The target is toxin YoeB from Shigella flexneri.

Target sequence: MKLIWSEESWDDYLYWQETDKRIVKKINELIKDTRRTPFEGKGKPEPLKHNLSGFWSRRITEEHRLVYAVTDDSLLIAACRYHY

Starting minibinder: QINIVYVSEPYGDDDDYPVEPFSDLKNPDIYAIAVLKNGDSIIFRYNSKTKELTYIGSSADDPDEILDFLGGRTSFDSIDDVVDAFLEWLKENQ

Modelled complex:
Amino acid sequence: MKLIWSEESWDDYLYWQETDKRIVKKINELIKDTRRTPFEGKGKPEPLKHNLSGFWSRRITEEHRLVYAVTDDSLLIAACRYHY
Amino acid sequence: QINIVYVSEPYGDDDDYPVEPFSDLKNPDIYAIAVLKNGDSIIFRYNSKTKELTYIGSSADDPDEILDFLGGRTSFDSIDDVVDAFLEWLKENQ
């Protein structure tokens, strides 16, 4: 399963690398769990609606979410900072 | 889009190697993420035109072991050679 990042989500990830190593570890943990079981597991995965239909969200912290979509062969990371 | 190679422990609970070649990549810059067993990540940027590997950052306390293992090499013929070097390091530093 390929791991694909948008420009926004990659900027978020680099931000955490420089800002808070614990958040990076949590993101890495969630990605590993999402690759194994895309729609259940850590971070209370939930489907998003409206303009984000087709995406899912897992909790990094109360303020921050991992927003992702799953295709047949890819995990697309759309954001990993903030809530929206 | 950002071109990413995700490199992780070669043997784990999952049968899936997390390292997958980029297919449809047109940007010469490729980010390589090595994820250690303890969940730390180390990020490099590989430029496929200049063949240069650049350290970007790390959540690890001591990234120097990977940098030392690469032997100070900053030039690789392909992204596959970068991936092979990371996988070799991960195997030896289990």

All structures and outcomes here are computed predictions, and none has been checked by experiment.

Would V5→A + D24→N be a gain or a loss for binding to YoeB?

Prediction: A loss. The mutations trim a side chain on the binder's first strand and remove a charge from its second. Neither this design nor the starting one docks convincingly, so contacts cannot explain the difference. The starting sequence remains the template, the best design so far, on which new mutations are made.

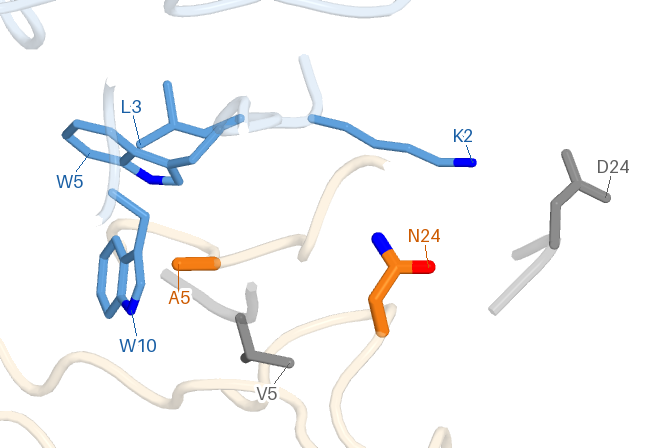
V5→A + D24→N near target K2, L3, W5 and W10, with old side chains in gray, new ones in orange and target residues in blue. Dashes in these pictures mark polar contacts in a single prediction; a bond that most other predictions lack is treated as absent in the text.

Does P18→I + E20→I damage the interface?

Prediction: No, it likely benefits binding. The binder now settles into a defined pose, although neither isoleucine keeps contact with YoeB. Both lie on the second strand, and isoleucine suits strands much better than proline does, so the benefit may come through the binder's own fold. This design becomes the template.

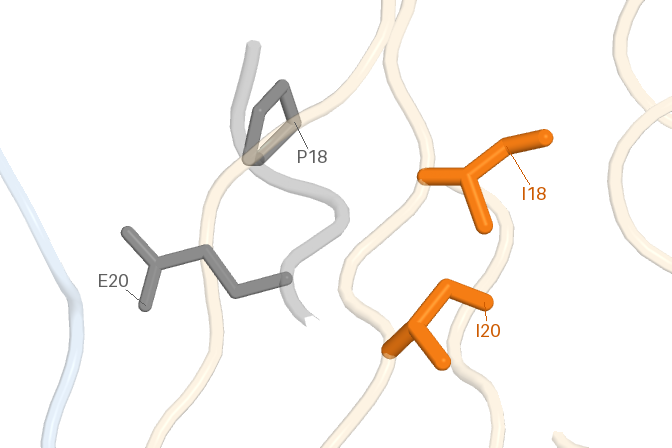
P18→I + E20→I, with the old binder overlaid on the new pose and no target residue near enough to draw.

What is the binding outcome of I4→V + P10→Q + F22→L?

Prediction: A reduction. In the template, binder I4 rests against target I4, binder P10 grazes target M1 and R35 from a loop, and binder F22, on the second strand, has no lasting partner. The mutated binder cannot be placed reliably, and no single mutation can be blamed. The template stays.

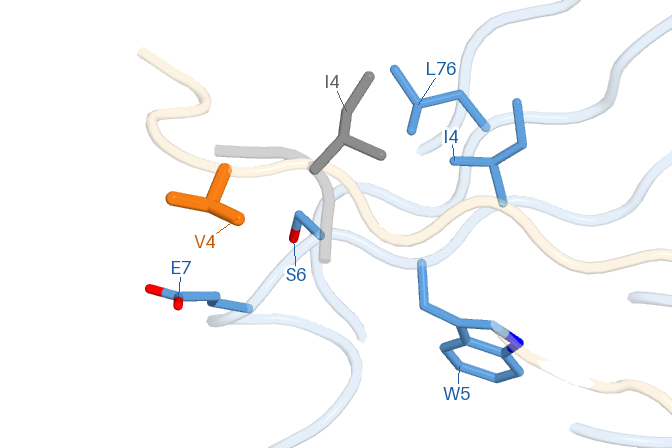
I4→V beside target I4, W5, S6, E7 and L76.

Would V5→A + P10→Q make a stronger or a weaker candidate for binding?

Prediction: Weaker, it seems. Binder V5 forms a backbone-to-backbone hydrogen bond with target W5 and leans on target E7, but after the mutations no clear pose remains. Alanine can make the same backbone bond, so reduced packing or the loss of proline's stiffness in the loop is a more plausible cause. Neither mutation is kept.

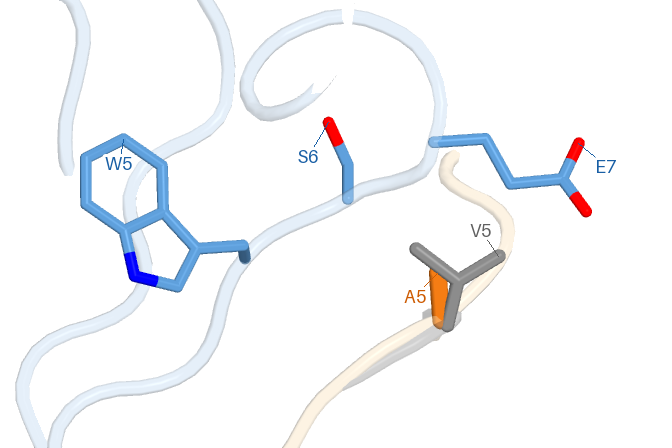
V5→A beside target W5, S6 and E7.

Does I2→D + G57→S make the association with YoeB less stable?

Prediction: Yes, the modelled association becomes less stable. Binder I2 lies against target S6 and F55, while the backbone of binder G57, on the fifth strand, hydrogen-bonds to target Q17. The new design has no dependable pose. A charge probably fits poorly beside the phenylalanine ring, and serine may crowd a site that suits glycine. The template is unchanged.

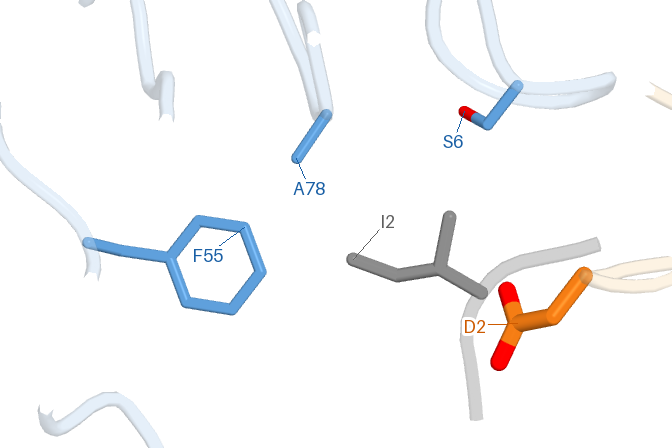
I2→D beside target S6, F55 and A78.

Is V7→Y + A32→V a gain or a loss for binding?

Prediction: A loss. Binder V7, on the first strand, touches target I4, and binder A32, on the third, sits against target W10. Both mutations add bulk at these nonpolar contacts, and the binder no longer docks convincingly. Crowding at either site could be responsible. Both are dropped.

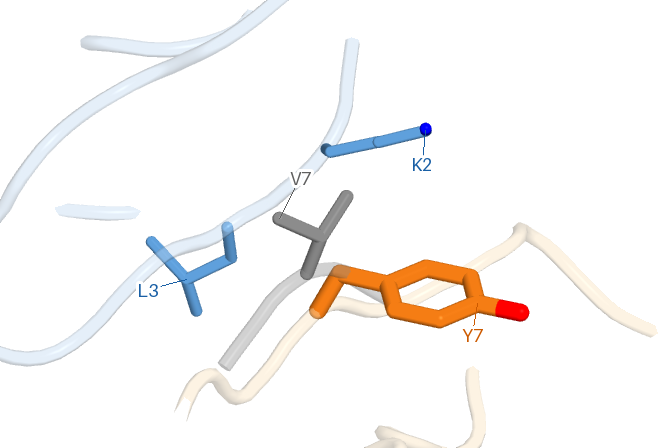
V7→Y near target K2 and L3, with the old binder overlaid on the new pose.

Does V5→A + I20→E + D29→N harm the interface?

Prediction: No, it likely benefits binding greatly. Restoring glutamate at binder position 20 creates a salt bridge with target R35, where isoleucine had no partner. Binder A5 does not hold on to valine's contacts with target W5 and E7, and loop position 29 stays out of contact.

Elsewhere, binder F22 now packs against target L3 and W5, and binder I43 trades target Q17 for W10. The salt bridge from binder D15 to target K32 goes, as does the bond from binder G57 to target Q17. The new charge pair and nonpolar packing plausibly outweigh these losses, although E20 was not enough to define a pose in the starting sequence. This becomes the template, with I18 retained.

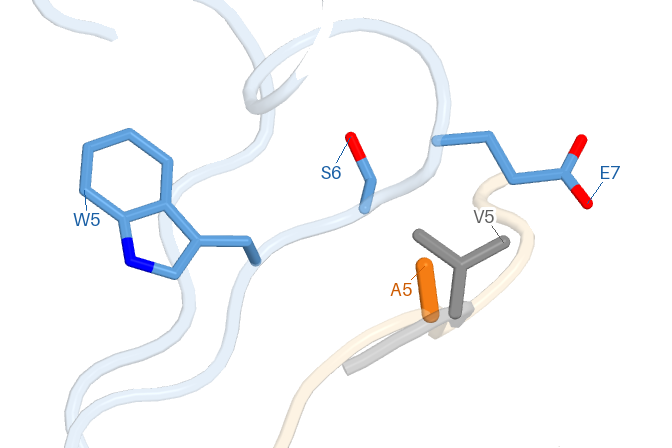
V5→A with target W5, S6 and E7.

What happens to binding with I4→V + F22→S + P63→A?

Prediction: A reduction. The ring of binder F22 spans target L3, W5 and W10, whereas serine meets target K2 and I4 in a shifted pose. Binder position 4 goes from brushing target I4 and W5 to packing against W5 and W10, and loop position 63 remains uninvolved.

Binder Q1 gains contact with target I4 and binder I2 with target W5, but binder E20 loses target R35 and binder A32 leaves target W10. Removing the aromatic ring may let the binder slide. The template stands.

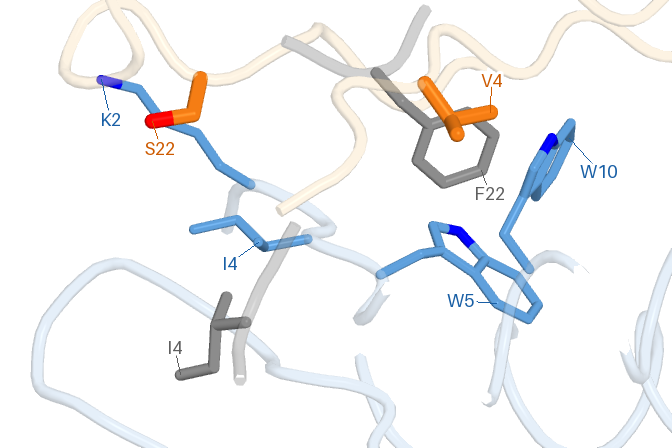
I4→V + F22→S near target K2, I4, W5 and W10, with the old binder overlaid on the new pose.

Is the I2→R + F22→P + S59→D design a stronger or a weaker candidate?

Prediction: Far weaker, it seems. In the template, binder I2 only skims target S6 and L76, while binder S59, in a loop, touches target V24 and bonds to target Q17 through its backbone. No reliable pose survives. Proline at binder position 22 is a likely contributor, since it removes the ring from target L3, W5 and W10 and tends to disrupt strands, but the new charges may matter too. None is kept.

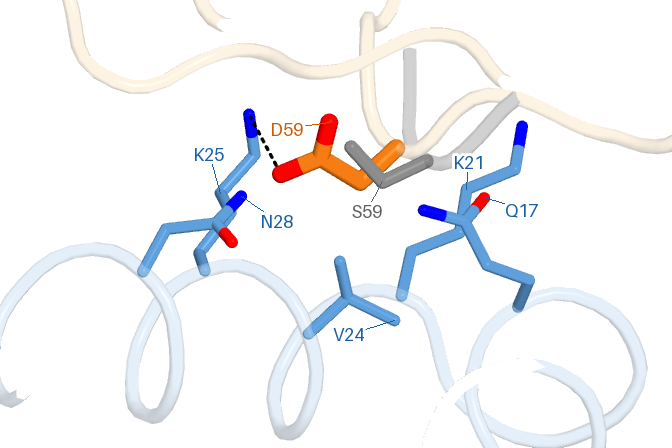
S59→D beside target Q17, K21, V24, K25 and N28.

Does P10→E + G39→W + S41→Q destabilize the complex?

Prediction: Yes, it is expected to be much less stable. The backbone of binder G39, in a loop, hydrogen-bonds to target N28, and binder S41, on the fourth strand, bonds to target Y13 and N28. Binder P10 only grazes target R35. The mutated binder has no clear placement, perhaps because tryptophan and glutamine are too large for this close polar contact. The template stays.

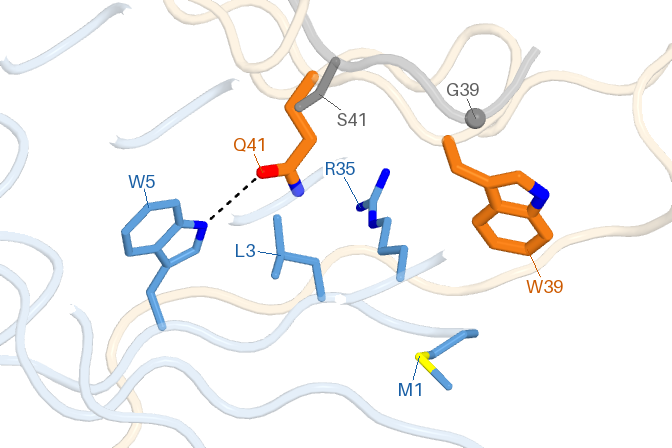
G39→W + S41→Q with target M1, L3, W5 and R35, the old binder overlaid on the new pose.

Would P10→I + F22→S + Y46→F be a gain or a loss for binding?

Prediction: A large loss. Binder S22 keeps none of phenylalanine's packing, and position 46, on the fourth strand, has no lasting contact either way. The pose moves: binder I10 touches target L3 and makes a backbone bond to target R35, binder S8 bonds to target W5, and binder E9 pairs with target K2. These additions apparently cannot replace the ring and the salt bridge from binder E20 to target R35, which also disappears. The design is set aside.

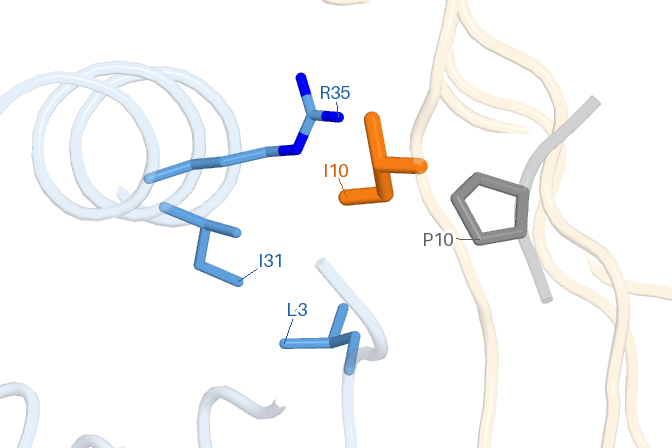
P10→I beside target L3, I31 and R35.

Does E20→Y + S58→T damage the interface?

Prediction: Yes, binding likely suffers. Binder Y20 lies against target L3 but has no charge to pair with target R35. On the fifth strand, binder S58 lightly touches target Q17 and K21, and threonine reaches only Q17. Binder E9 gains a salt bridge to target K2, while binder F22 loses target L3 and binder A32 loses target W10. Giving up the charge pair at position 20 is a plausible cause. The template is retained.

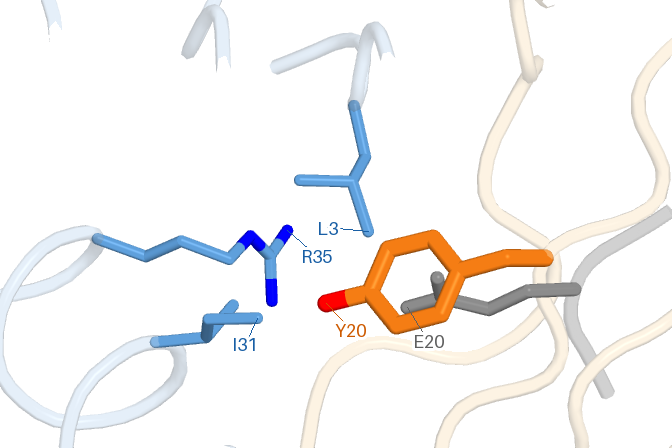
E20→Y beside target L3, I31 and R35.

What is the binding outcome of S8→F + P10→W?

Prediction: A large reduction. Binder S8, on the first strand, and binder P10 both sit in glancing contact with target R35. Neither aromatic replacement finds a lasting partner. The binder moves, bringing its I2 against target W5 and W10 but taking its F22 off target L3 and W5. The added bulk may favor a poorer arrangement, and neither mutation is carried forward.

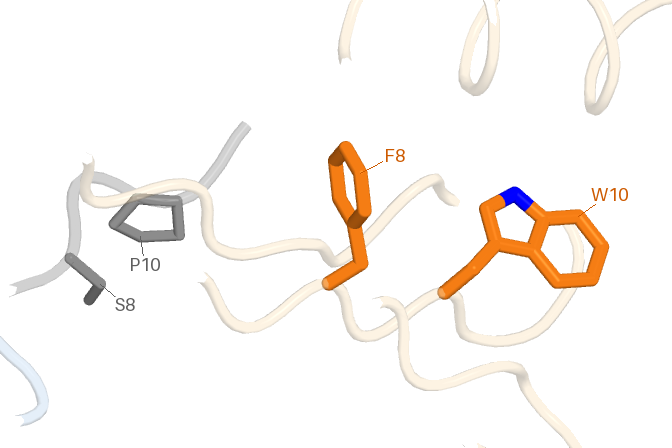
S8→F + P10→W, with the old binder overlaid on the new pose and no target residue near enough to draw.

Would I4→V + A32→G give a stronger or a weaker candidate?

Prediction: Stronger, it seems. Binder V4 packs against target I4, which isoleucine only brushed. Binder G32 gives up alanine's contact with target W10, and binder I43 regains target Q17. Smaller side chains may let the surfaces settle together, though neither mutation is tried alone and I4→V also appears in designs that fare worse. This becomes the template.

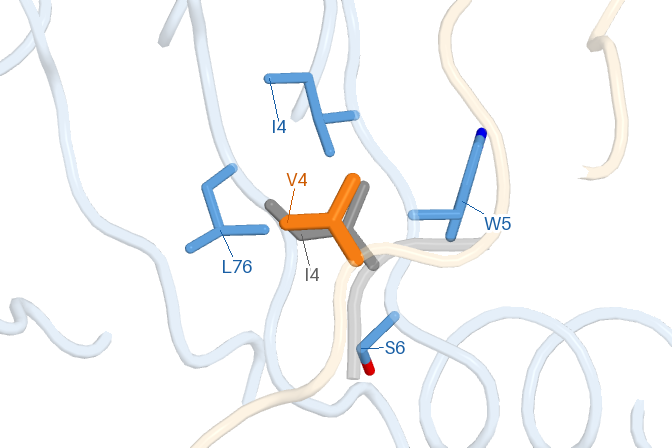
I4→V beside target I4, W5, S6 and L76.

Does F22→E + S41→V make the association less stable?

Prediction: Yes, the modelled association becomes far less stable. Glutamate puts a charge where binder F22 covers the nonpolar target residues L3, W5 and W10. Valine removes the hydroxyl from binder S41, which in this template hydrogen-bonds to target Y13, Q17 and N28. Either mismatch could explain why no convincing pose remains. The template stays.

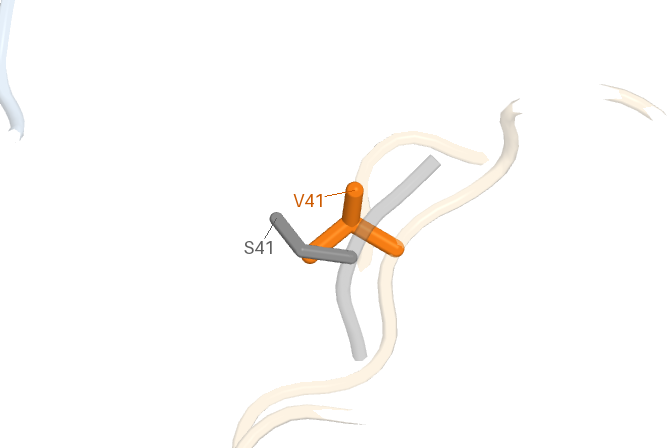
S41→V, with the old binder overlaid on the new pose and no target residue near enough to draw.

Which design comes out best overall?

Prediction: The one carrying I4→V + V5→A + P18→I + D29→N + A32→G. It is expected to bind far better than the starting design, although confidence in its modelled interface is only moderate.

Final sequence: QINVAYVSEPYGDDDDYIVEPFSDLKNPNIYGIAVLKNGDSIIFRYNSKTKELTYIGSSADDPDEILDFLGGRTSFDSIDDVVDAFLEWLKENQ

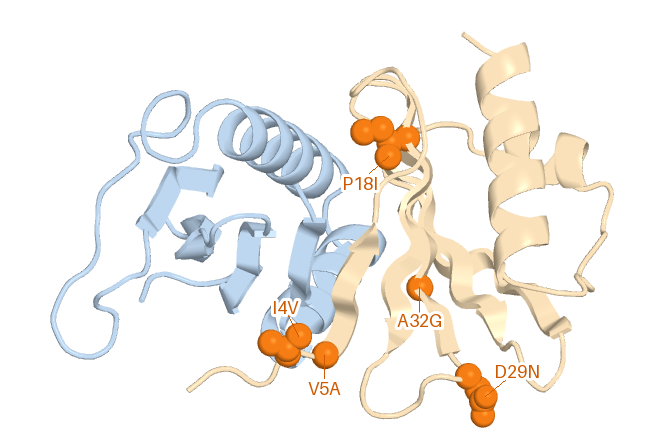
The whole final complex, with the target in pale blue, the binder in pale orange and side chains that differ from the start as orange spheres.

What does YoeB want from a binder?

The predictions favor nonpolar cover for its exposed hydrophobic residues. The binder's aromatic F22 spans target L3, W5 and W10, and its I43 meets target W10, Y13 and Q17. Binder I2 lies against target S6, F55 and A78, binder V4 touches target I4, and binder A5 pairs its backbone with that of target W5 in the final model.

They also favor small residues at the polar contacts: binder G39 at target N28, binder S41 at target Y13, Q17 and N28, and the backbones of binder S58 and S59 at target Q17. Complementary charges complete the interface. The best supported is binder E20 with target R35, while binder D16, D40 and K26, never mutated here, pair with target K32, K25 and E7 respectively.

On the binder, the predictions disfavor replacing F22, S41 or P10, placing a charge at position 2, and adding bulk at positions 7, 8, 32 or 39. Every design combines mutations, so each of these single-position preferences is an inference.